# Side-chain substitutions in a minibinder against the dystonin CH domain

## The starting interface

The starting design is an 89-residue minibinder that lays its second and fourth helices against a calponin-homology (CH) domain of human dystonin. All structures and binding effects described here are computed, and none has been measured.

Target sequence: KVQKKTFTKWINQHLMKVRKHVNDLYEDLRDGHNLISLLEVLSGDTLPREKGRMRFHRLQNVQIALDYLKRRQVKLVNIRNDDITDGNPKLTLGLIWTIILHFQ

Starting binder sequence: SAAEALIQFVIKLIAETDKLTAGISPDMSKGEMEAIKAALMAVHEGSGRVDKILEEDETLRNHPRIQELVAELEDKLEASQVKFLAAVN

The predicted pose of the binder on its target:
């Protein structure tokens, strides 16, 4: 869809600042690392992250990003960490759009 | 009825999407941009509530008129999102 391409381009414009790149939007956000990096670039803040590669660690990293957004008063409609870690296209797009609207 | 109420709500979201989209321009003022962001946020939240209702109610999810209207809303909202990003970049 056009939306996937547009959102991927927007994310990469920011991630290039920290030498990161998303090739597949729905796959490359699943471990939470690119989400955390995106939020760090957009906010100027530093966020913690788990270095492990197990599902528990990936869920935790996504949750760190979601919790950060909640602390910034961003309303997350029906989006859970497992939705992102599982690569749900609709909910991943919804999360990115919510981030775009908040930081744009 | 529940179906009629949801139909009218989705029609309202479509109308709100059409209205906000007409205001999207590379020349929009900061005030106009903030109003459009608020409207996009409101429609996005409304769309999420429709999705939640359909997730929980098989009859409404399978209703042909609701399916048609939700598809129209999703297409228009996607187009508005693309237009907005093009205008602010």
């Amino acid at each position: 869809k056009v939306q996937k391409k547009t959102f991927t381009k927007w994310i990469n414009q920011h991630l290039m600042k920290v030498r990161k790149h998303v090739n597949d939007l729905y796959e490359d956000l699943r471990d939470g690392h690119n989400l955390i990096s995106l939020l760090e670039v957009l906010s100027g803040d530093t966020l913690p992250r788990e270095k492990g590669r197990m599902r528990f660690h990936r869920l935790q990293n996504v949750q760190i990003a979601l919790d950060y957004l909640k602390r910034r008063q961003v309303k997350l409609v029906n989006i859970r960490n497992d939705d992102i870690t599982d690569g749900n296209p609709k909910l991943t797009l919804g999360l990115i759009w919510t981030i775009i609207l908040h930081f744009q | 009825s529940a179906a009629e109420a949801l139909i009218q709500f989705v029609i309202k979201l479509i109308a709100e999407t059409d209205k906000l989209t007409a205001g999207i321009s590379p020349d929009m003022s900061k005030g106009e941009m903030e109003a459009i962001k608020a409207a996009l946020m409101a429609v996005h939240e409304g769309s999420g509530r429709v999705d939640k209702i359909l997730e929980e109610d098989e009859t409404l999810r399978n209703h042909p008129r609701i399916q048609e209207l939700v598809a129209e809303l999703e297409d228009k909202l996607e187009a508005s999102q693309v237009k907005f990003l093009a205008a602010v970049n």

At the centre, binder Leu40, Met41 and His44 on helix 2 and Gln81 and Leu85 on helix 4 cover a hydrophobic surface formed by target Phe7, Trp97, Ile100 and Leu101. Around it, acidic binder residues form salt bridges with target lysines: Glu45 with Lys75, Asp51 and Glu74 with Lys90, and Glu78 with Lys1. Each mutant carries binder substitutions and is compared with the running best from which it is made, initially the starting design.

## The hydrophobic centre and its borders

The first mutant combines Met41Phe on helix 2 with Glu78Tyr on helix 4 and is predicted to bind much more weakly. Originally, Met41 rests against target Leu101, while Glu78 pairs with target Lys1 and hydrogen-bonds to the backbone of target Gln3. Tyrosine cannot keep the salt bridge, and a rigid ring may fit less well than methionine. The mutant cannot be placed reliably on the target, so its contacts are unknown.

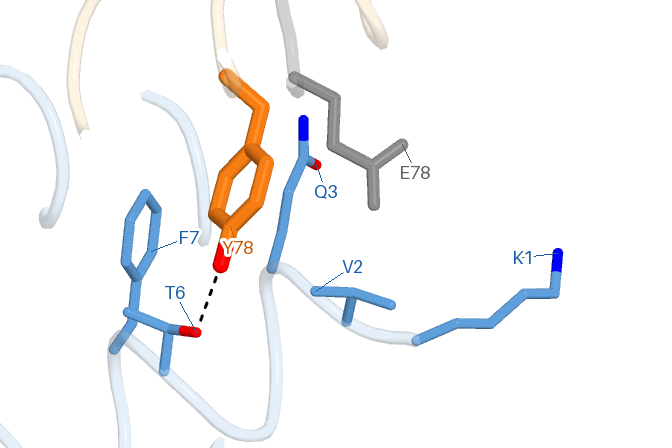
Glu78Tyr near target Lys1, Val2, Gln3, Thr6 and Phe7, with the old side chain gray, the new one orange and target residues blue. In every panel, a dashed line is a polar contact in that particular model; the description keeps to bonds found in a majority of the models.

With Lys37Phe on helix 2 and Val82Tyr on helix 4, predicted binding is sharply reduced. Lys37 donates a hydrogen bond to the backbone of target Gln104, which a phenylalanine side chain cannot do. Tyrosine may also be too large where Val82 meets target Val2, although no dependable model of the complex emerges.

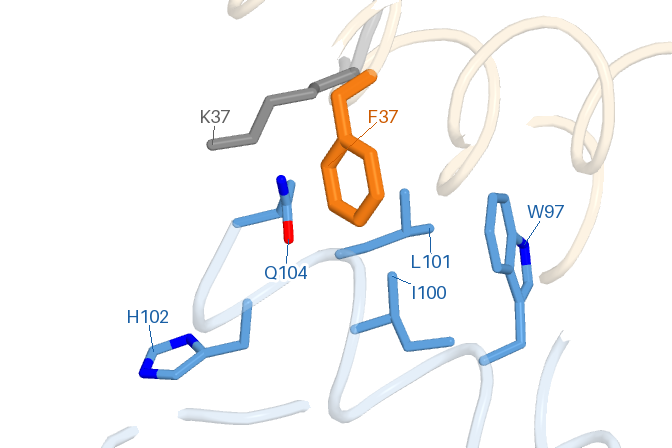
Lys37Phe, laid onto the earlier pose, near target Trp97, Ile100, Leu101, His102 and Gln104.

Lys37Ser and Met41Val, both on helix 2, are together predicted to be very damaging. The binding geometry becomes uncertain. Plausibly, serine is too short to reach the backbone of target Gln104, and valine covers less of target Leu101 than methionine does.

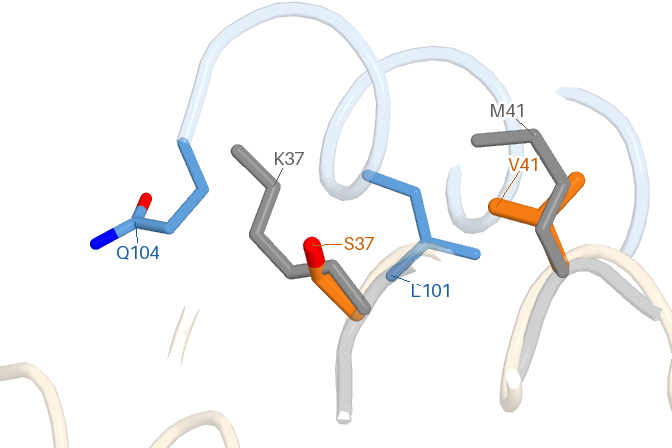
Lys37Ser and Met41Val, laid onto the earlier pose, beside target Leu101 and Gln104.

On helix 4, Gln81Met with Leu85Lys greatly reduces predicted binding. Gln81 hydrogen-bonds to target Gln3 and lies against target Trp97, while Leu85 nestles among target Thr6, Phe7, Trp97 and Ile100. The mutant has no trustworthy placement, but in the original one it would give up that hydrogen bond and push a charge into a largely nonpolar site.

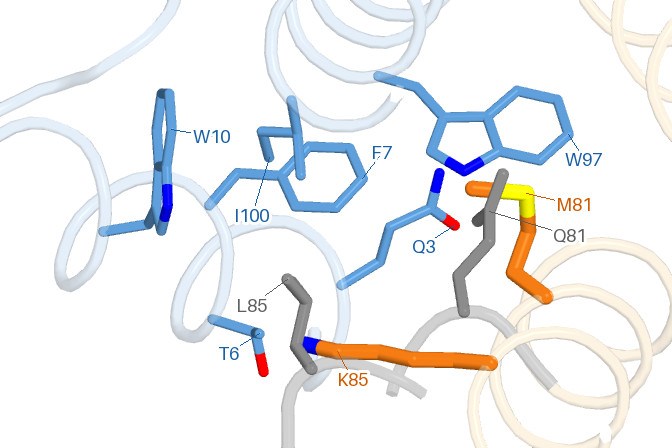
Gln81Met and Leu85Lys among target Gln3, Thr6, Phe7, Trp10, Trp97 and Ile100.

The mutant carrying Ala2Asp on helix 1 and Glu45Ile on helix 2 is predicted to bind far more weakly. Ala2 has no persistent contact with the target, whereas Glu45 forms a salt bridge with target Lys75. Losing that pairing is a possible cause, but the new complex is poorly defined and an effect of Asp2 cannot be excluded.

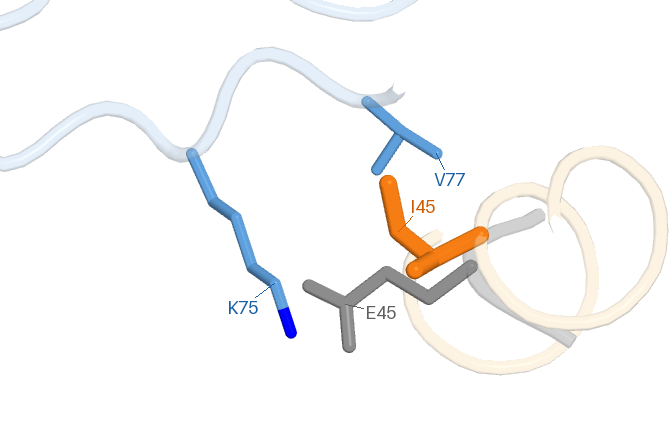
Glu45Ile, laid onto the earlier pose, beside target Lys75 and Val77.

Gln81Phe, paired with Asn89Leu at the binder's C terminus, is predicted to be strongly damaging. Asn89 only grazes target Gln13 and Gln104. Phenylalanine might seem a good neighbour for target Trp97, but it adds bulk and cannot hydrogen-bond to target Gln3. The prediction does not settle where this mutant sits.

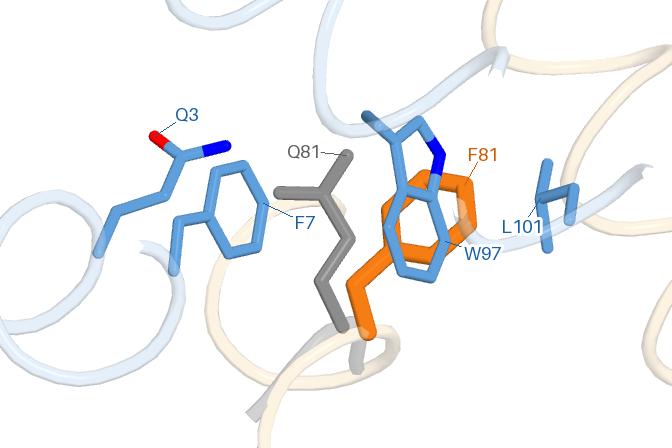
Gln81Phe, laid onto the earlier pose, near target Gln3, Phe7, Trp97 and Leu101.

When Lys52Tyr on helix 2 accompanies Gln81Trp, predicted binding is greatly reduced. Lys52 makes no lasting target contact, and the mutant again lacks a reliable placement. Like methionine and phenylalanine, tryptophan removes the amide at position 81, which suggests that its bond to target Gln3 matters.

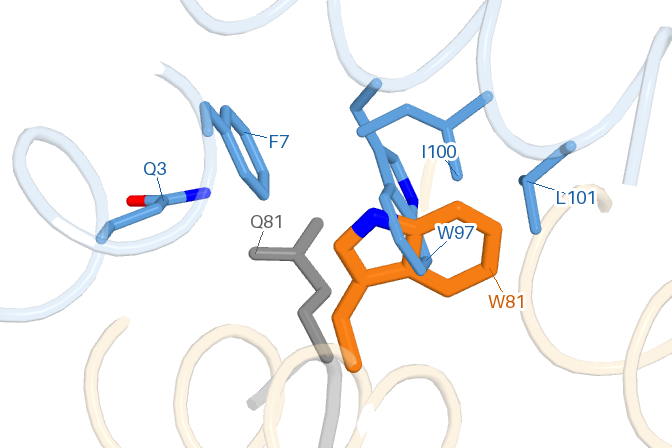
Gln81Trp, laid onto the earlier pose, near target Gln3, Phe7, Trp97, Ile100 and Leu101.

## The rim near target Lys1 and Lys90

Glu74Ile and Phe84His, both on helix 4, give a mutant predicted to bind much more weakly. Isoleucine removes a salt bridge to target Lys90, and histidine adds polarity where Phe84 brushes target Trp97, Leu101 and Gln104. Either could contribute, and the model is too uncertain to separate them. The starting design remains the running best.

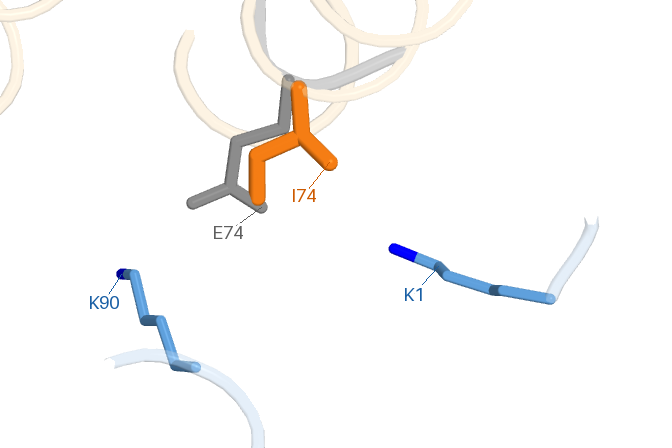
Glu74Ile, laid onto the earlier pose, with target Lys1 and Lys90.

Leu54Val on helix 2 and Glu78Arg give a mutant predicted to bind much more tightly. Arg78 still touches target Gln3 but loses both the hydrogen bond to its backbone and the salt bridge with target Lys1. Position 54 has no consistent target contact before or after. The gains appear elsewhere: binder Lys37 now leans on target Leu101, and binder His44 meets target Gly94 and hydrogen-bonds to target Thr98. A smaller residue at 54 may let helix 2 seat better, though neither substitution is tested alone. Both are carried forward in the new running best.

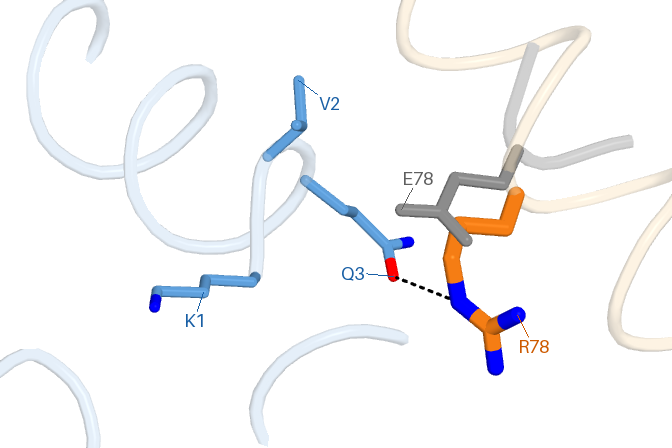
Glu78Arg beside target Lys1, Val2 and Gln3.

Predicted binding is reduced by Glu74Asp together with Arg78Gln. Asp74 keeps the salt bridge to target Lys90 despite its shorter reach, and Gln78 lies against target Gln3 as arginine does. The contacts do not explain the decline.

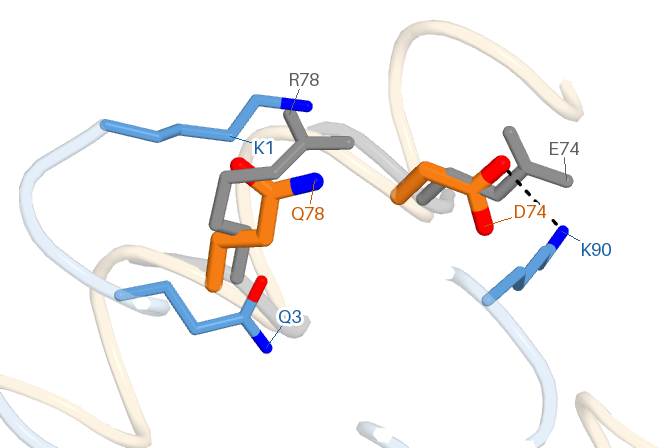
Arg78Gln and Glu74Asp with target Lys1, Gln3 and Lys90.

The combination of Asp51Tyr on helix 2 and Gln81Ile is predicted to be highly damaging. Tyr51 trades the salt bridge with target Lys90 for contact with target Val77 and Asn78. Ile81 stays against target Phe7 and Trp97 and reaches Leu101, but loses the hydrogen bond to target Gln3. Nearby contacts rearrange: binder Leu77 gains target Trp97 as binder Leu40 loses it, and binder His44 exchanges target Gly94 for Val77. New nonpolar contact apparently does not compensate for the lost polar pairings.

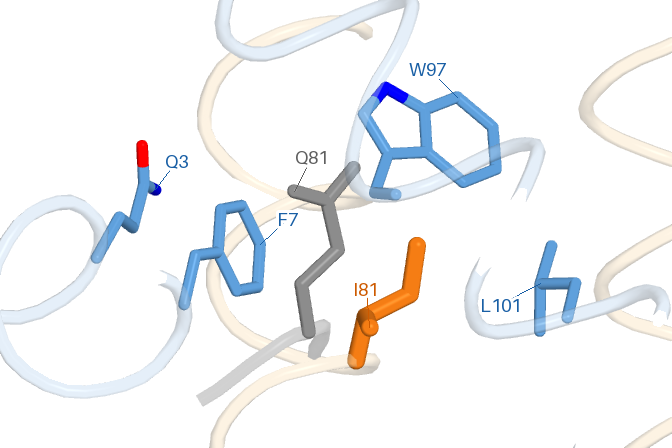
Gln81Ile among target Gln3, Phe7, Trp97 and Leu101.

## Around target Trp97 and Leu101

With Glu55Asp on helix 2 and Phe84Ala, the binder is predicted to bind far more weakly. Glu55 only skims target Asn78, but in the running best Phe84 sits against target Trp97. Removing the ring probably uncovers part of that hydrophobic surface, although the mutant's own contacts cannot be determined.

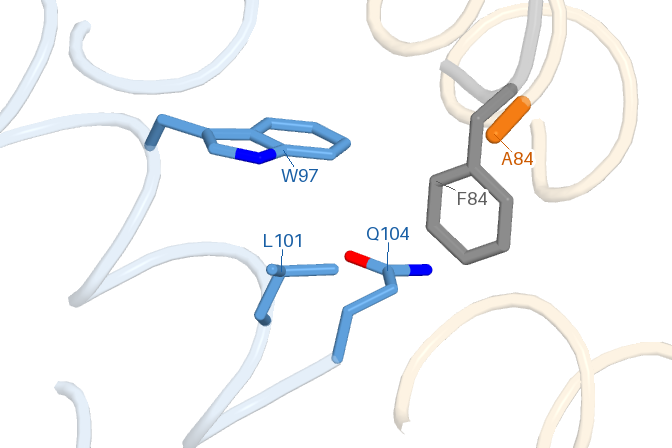
Phe84Ala, laid onto the earlier pose, near target Trp97, Leu101 and Gln104.

Leu40Ile with His44Val, a turn apart on helix 2, severely reduces predicted binding. Leu40 covers target Trp97 and Leu101, while His44 lies over target Gly94 and Trp97 and hydrogen-bonds to target Thr98. No convincing complex results. Valine cannot supply that bond, and β-branched side chains may also suit the helix less well.

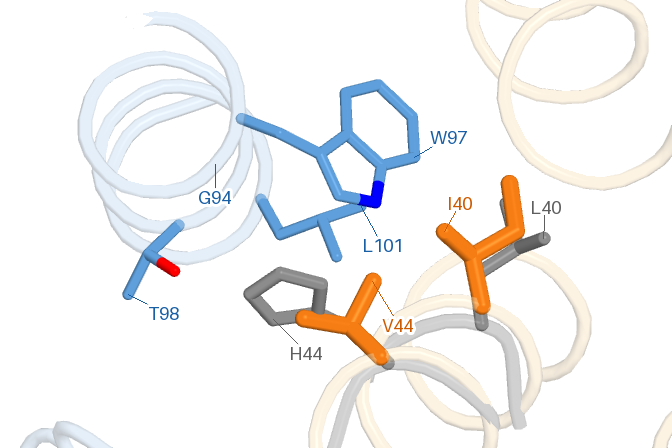
His44Val and Leu40Ile, laid onto the earlier pose, with target Gly94, Trp97, Thr98 and Leu101.

Leu40Gln with Glu55Lys is predicted to be advantageous. Although polar, Gln40 preserves leucine's contacts with target Trp97 and Leu101, and binder His44 gains a hydrogen bond to the backbone of target Gly94. Lys55 lies near target Arg80 and binder Arg78 near target Lys1, placing like charges together. The added hydrogen bond may help offset that repulsion. This mutant becomes the running best.

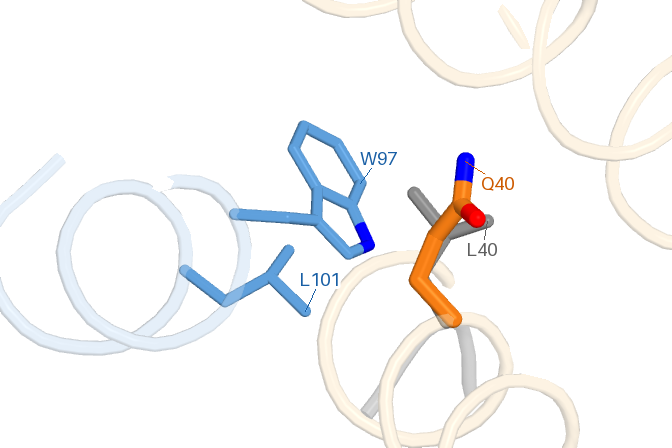
Leu40Gln beside target Trp97 and Leu101.

## Helix 2 and binder position 78

Introducing Gln40Lys and Arg78Tyr leaves predicted binding much reduced. The binder adopts a different pose, in which Lys40 has no stable target contact and Tyr78 leaves target Gln3 to lie against target Glu27 and Arg30, hydrogen-bonding to the former. A full charge beside target Trp97 and Leu101 may be less acceptable than a neutral amide, or the tyrosine may favor the other site.

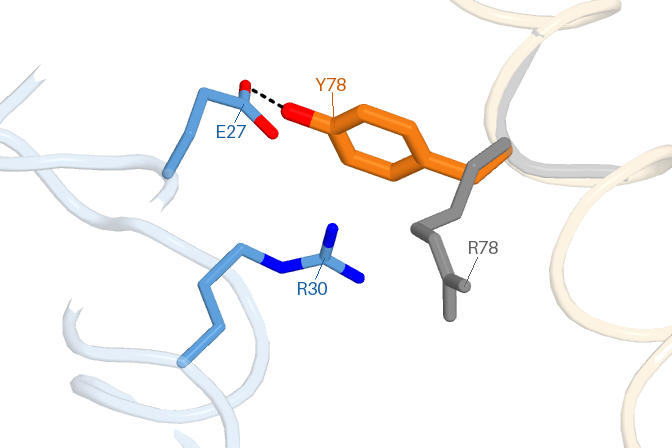
Arg78Tyr with target Glu27 and Arg30, the old binder laid onto the new pose.

His44Tyr and Glu45Ile are jointly predicted to be very damaging. Tyr44 still covers target Gly94 and Trp97 but lacks histidine's hydrogen bonds to target Gly94 and Thr98. Ile45 retains contact with target Val77 and loses the salt bridge to target Lys75. The binder also shifts, suggesting that these polar interactions help hold helix 2 in register.

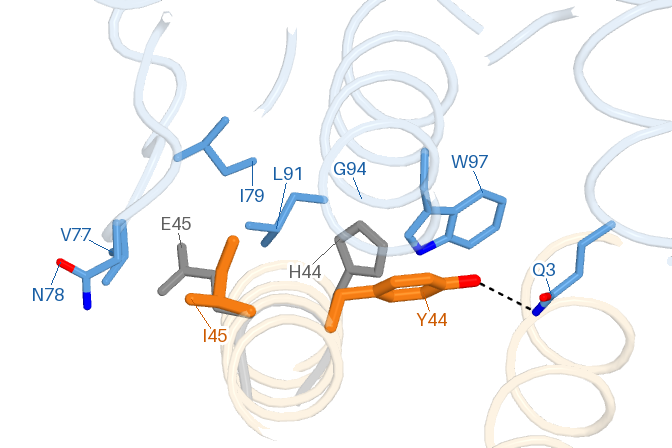
His44Tyr and Glu45Ile near target Val77, Asn78, Gly94 and Trp97, the old binder laid onto the new pose.

The mutant with His63Asn, in a loop, and Arg78Glu is predicted to bind more tightly. Restoring glutamate replaces the like-charge approach to target Lys1 with a salt bridge and keeps contact with target Gln3, while neither residue at 63 steadily engages the target. Binder Met41 moves from target Thr98 to Lys75, and the backbone of binder Gly48 hydrogen-bonds to target Asn78. Binder His44 takes over target Val77 from binder Glu45 and loses its bond to target Gly94. The charge pairing plausibly contributes here, and the reversal hints that the earlier gain with Arg78 owes more to Val54. Both substitutions are kept.

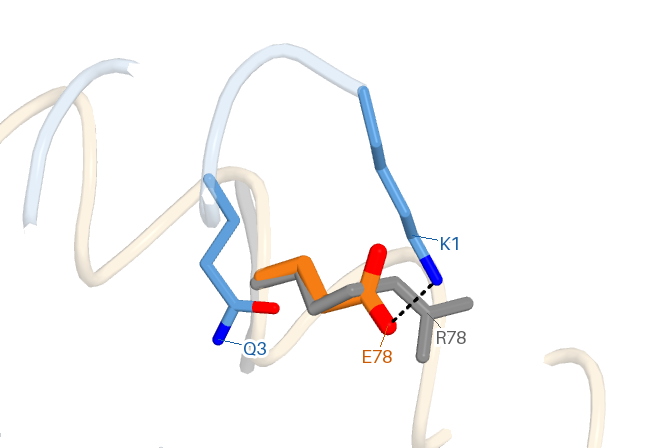
Arg78Glu beside target Lys1 and Gln3.

## The interface as a whole

This last mutant is the best overall and is predicted to bind much more tightly than the starting design, with a confidently modelled interface. It differs from the start by Leu40Gln, Leu54Val, Glu55Lys and His63Asn.

Final binder sequence: SAAEALIQFVIKLIAETDKLTAGISPDMSKGEMEAIKAAQMAVHEGSGRVDKIVKEDETLRNNPRIQELVAELEDKLEASQVKFLAAVN

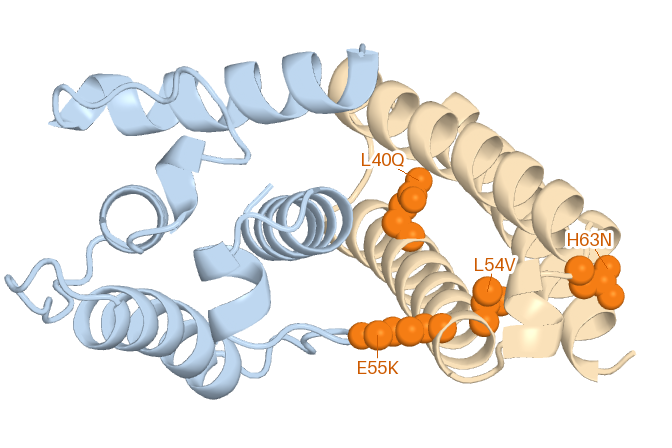
The final complex, with the target pale blue, the binder pale orange and side chains that differ from the start as orange spheres.

Because substitutions come in pairs, preferences at single positions remain inferences. The predictions favor nonpolar cover for the target's hydrophobic centre: binder Leu85 against target Phe7, Trp10 and Ile100, binder Phe84 against target Trp97 and Leu101, and binder Met41, Val82 and Val88 around them. Binder position 40 accommodates leucine or glutamine.

They also favor side chains that combine close contact with hydrogen bonding: binder His44 to target Thr98, binder Gln81 to target Gln3, and binder Lys37 to the target backbone at Leu101 and Gln104. At the rim, they favor acidic residues at binder positions 51 and 74 for target Lys90, retention of binder Glu45 and, in the final background, binder Glu78 for target Lys1. Positions outside the interface deserve attention too, since the largest predicted step forward includes Leu54Val.

The predictions disfavor pairs of substitutions that replace these polar anchors with aromatic or aliphatic side chains, shorten binder Lys37, Met41 or Phe84, or put lysine against the hydrophobic centre at binder position 40 or 85.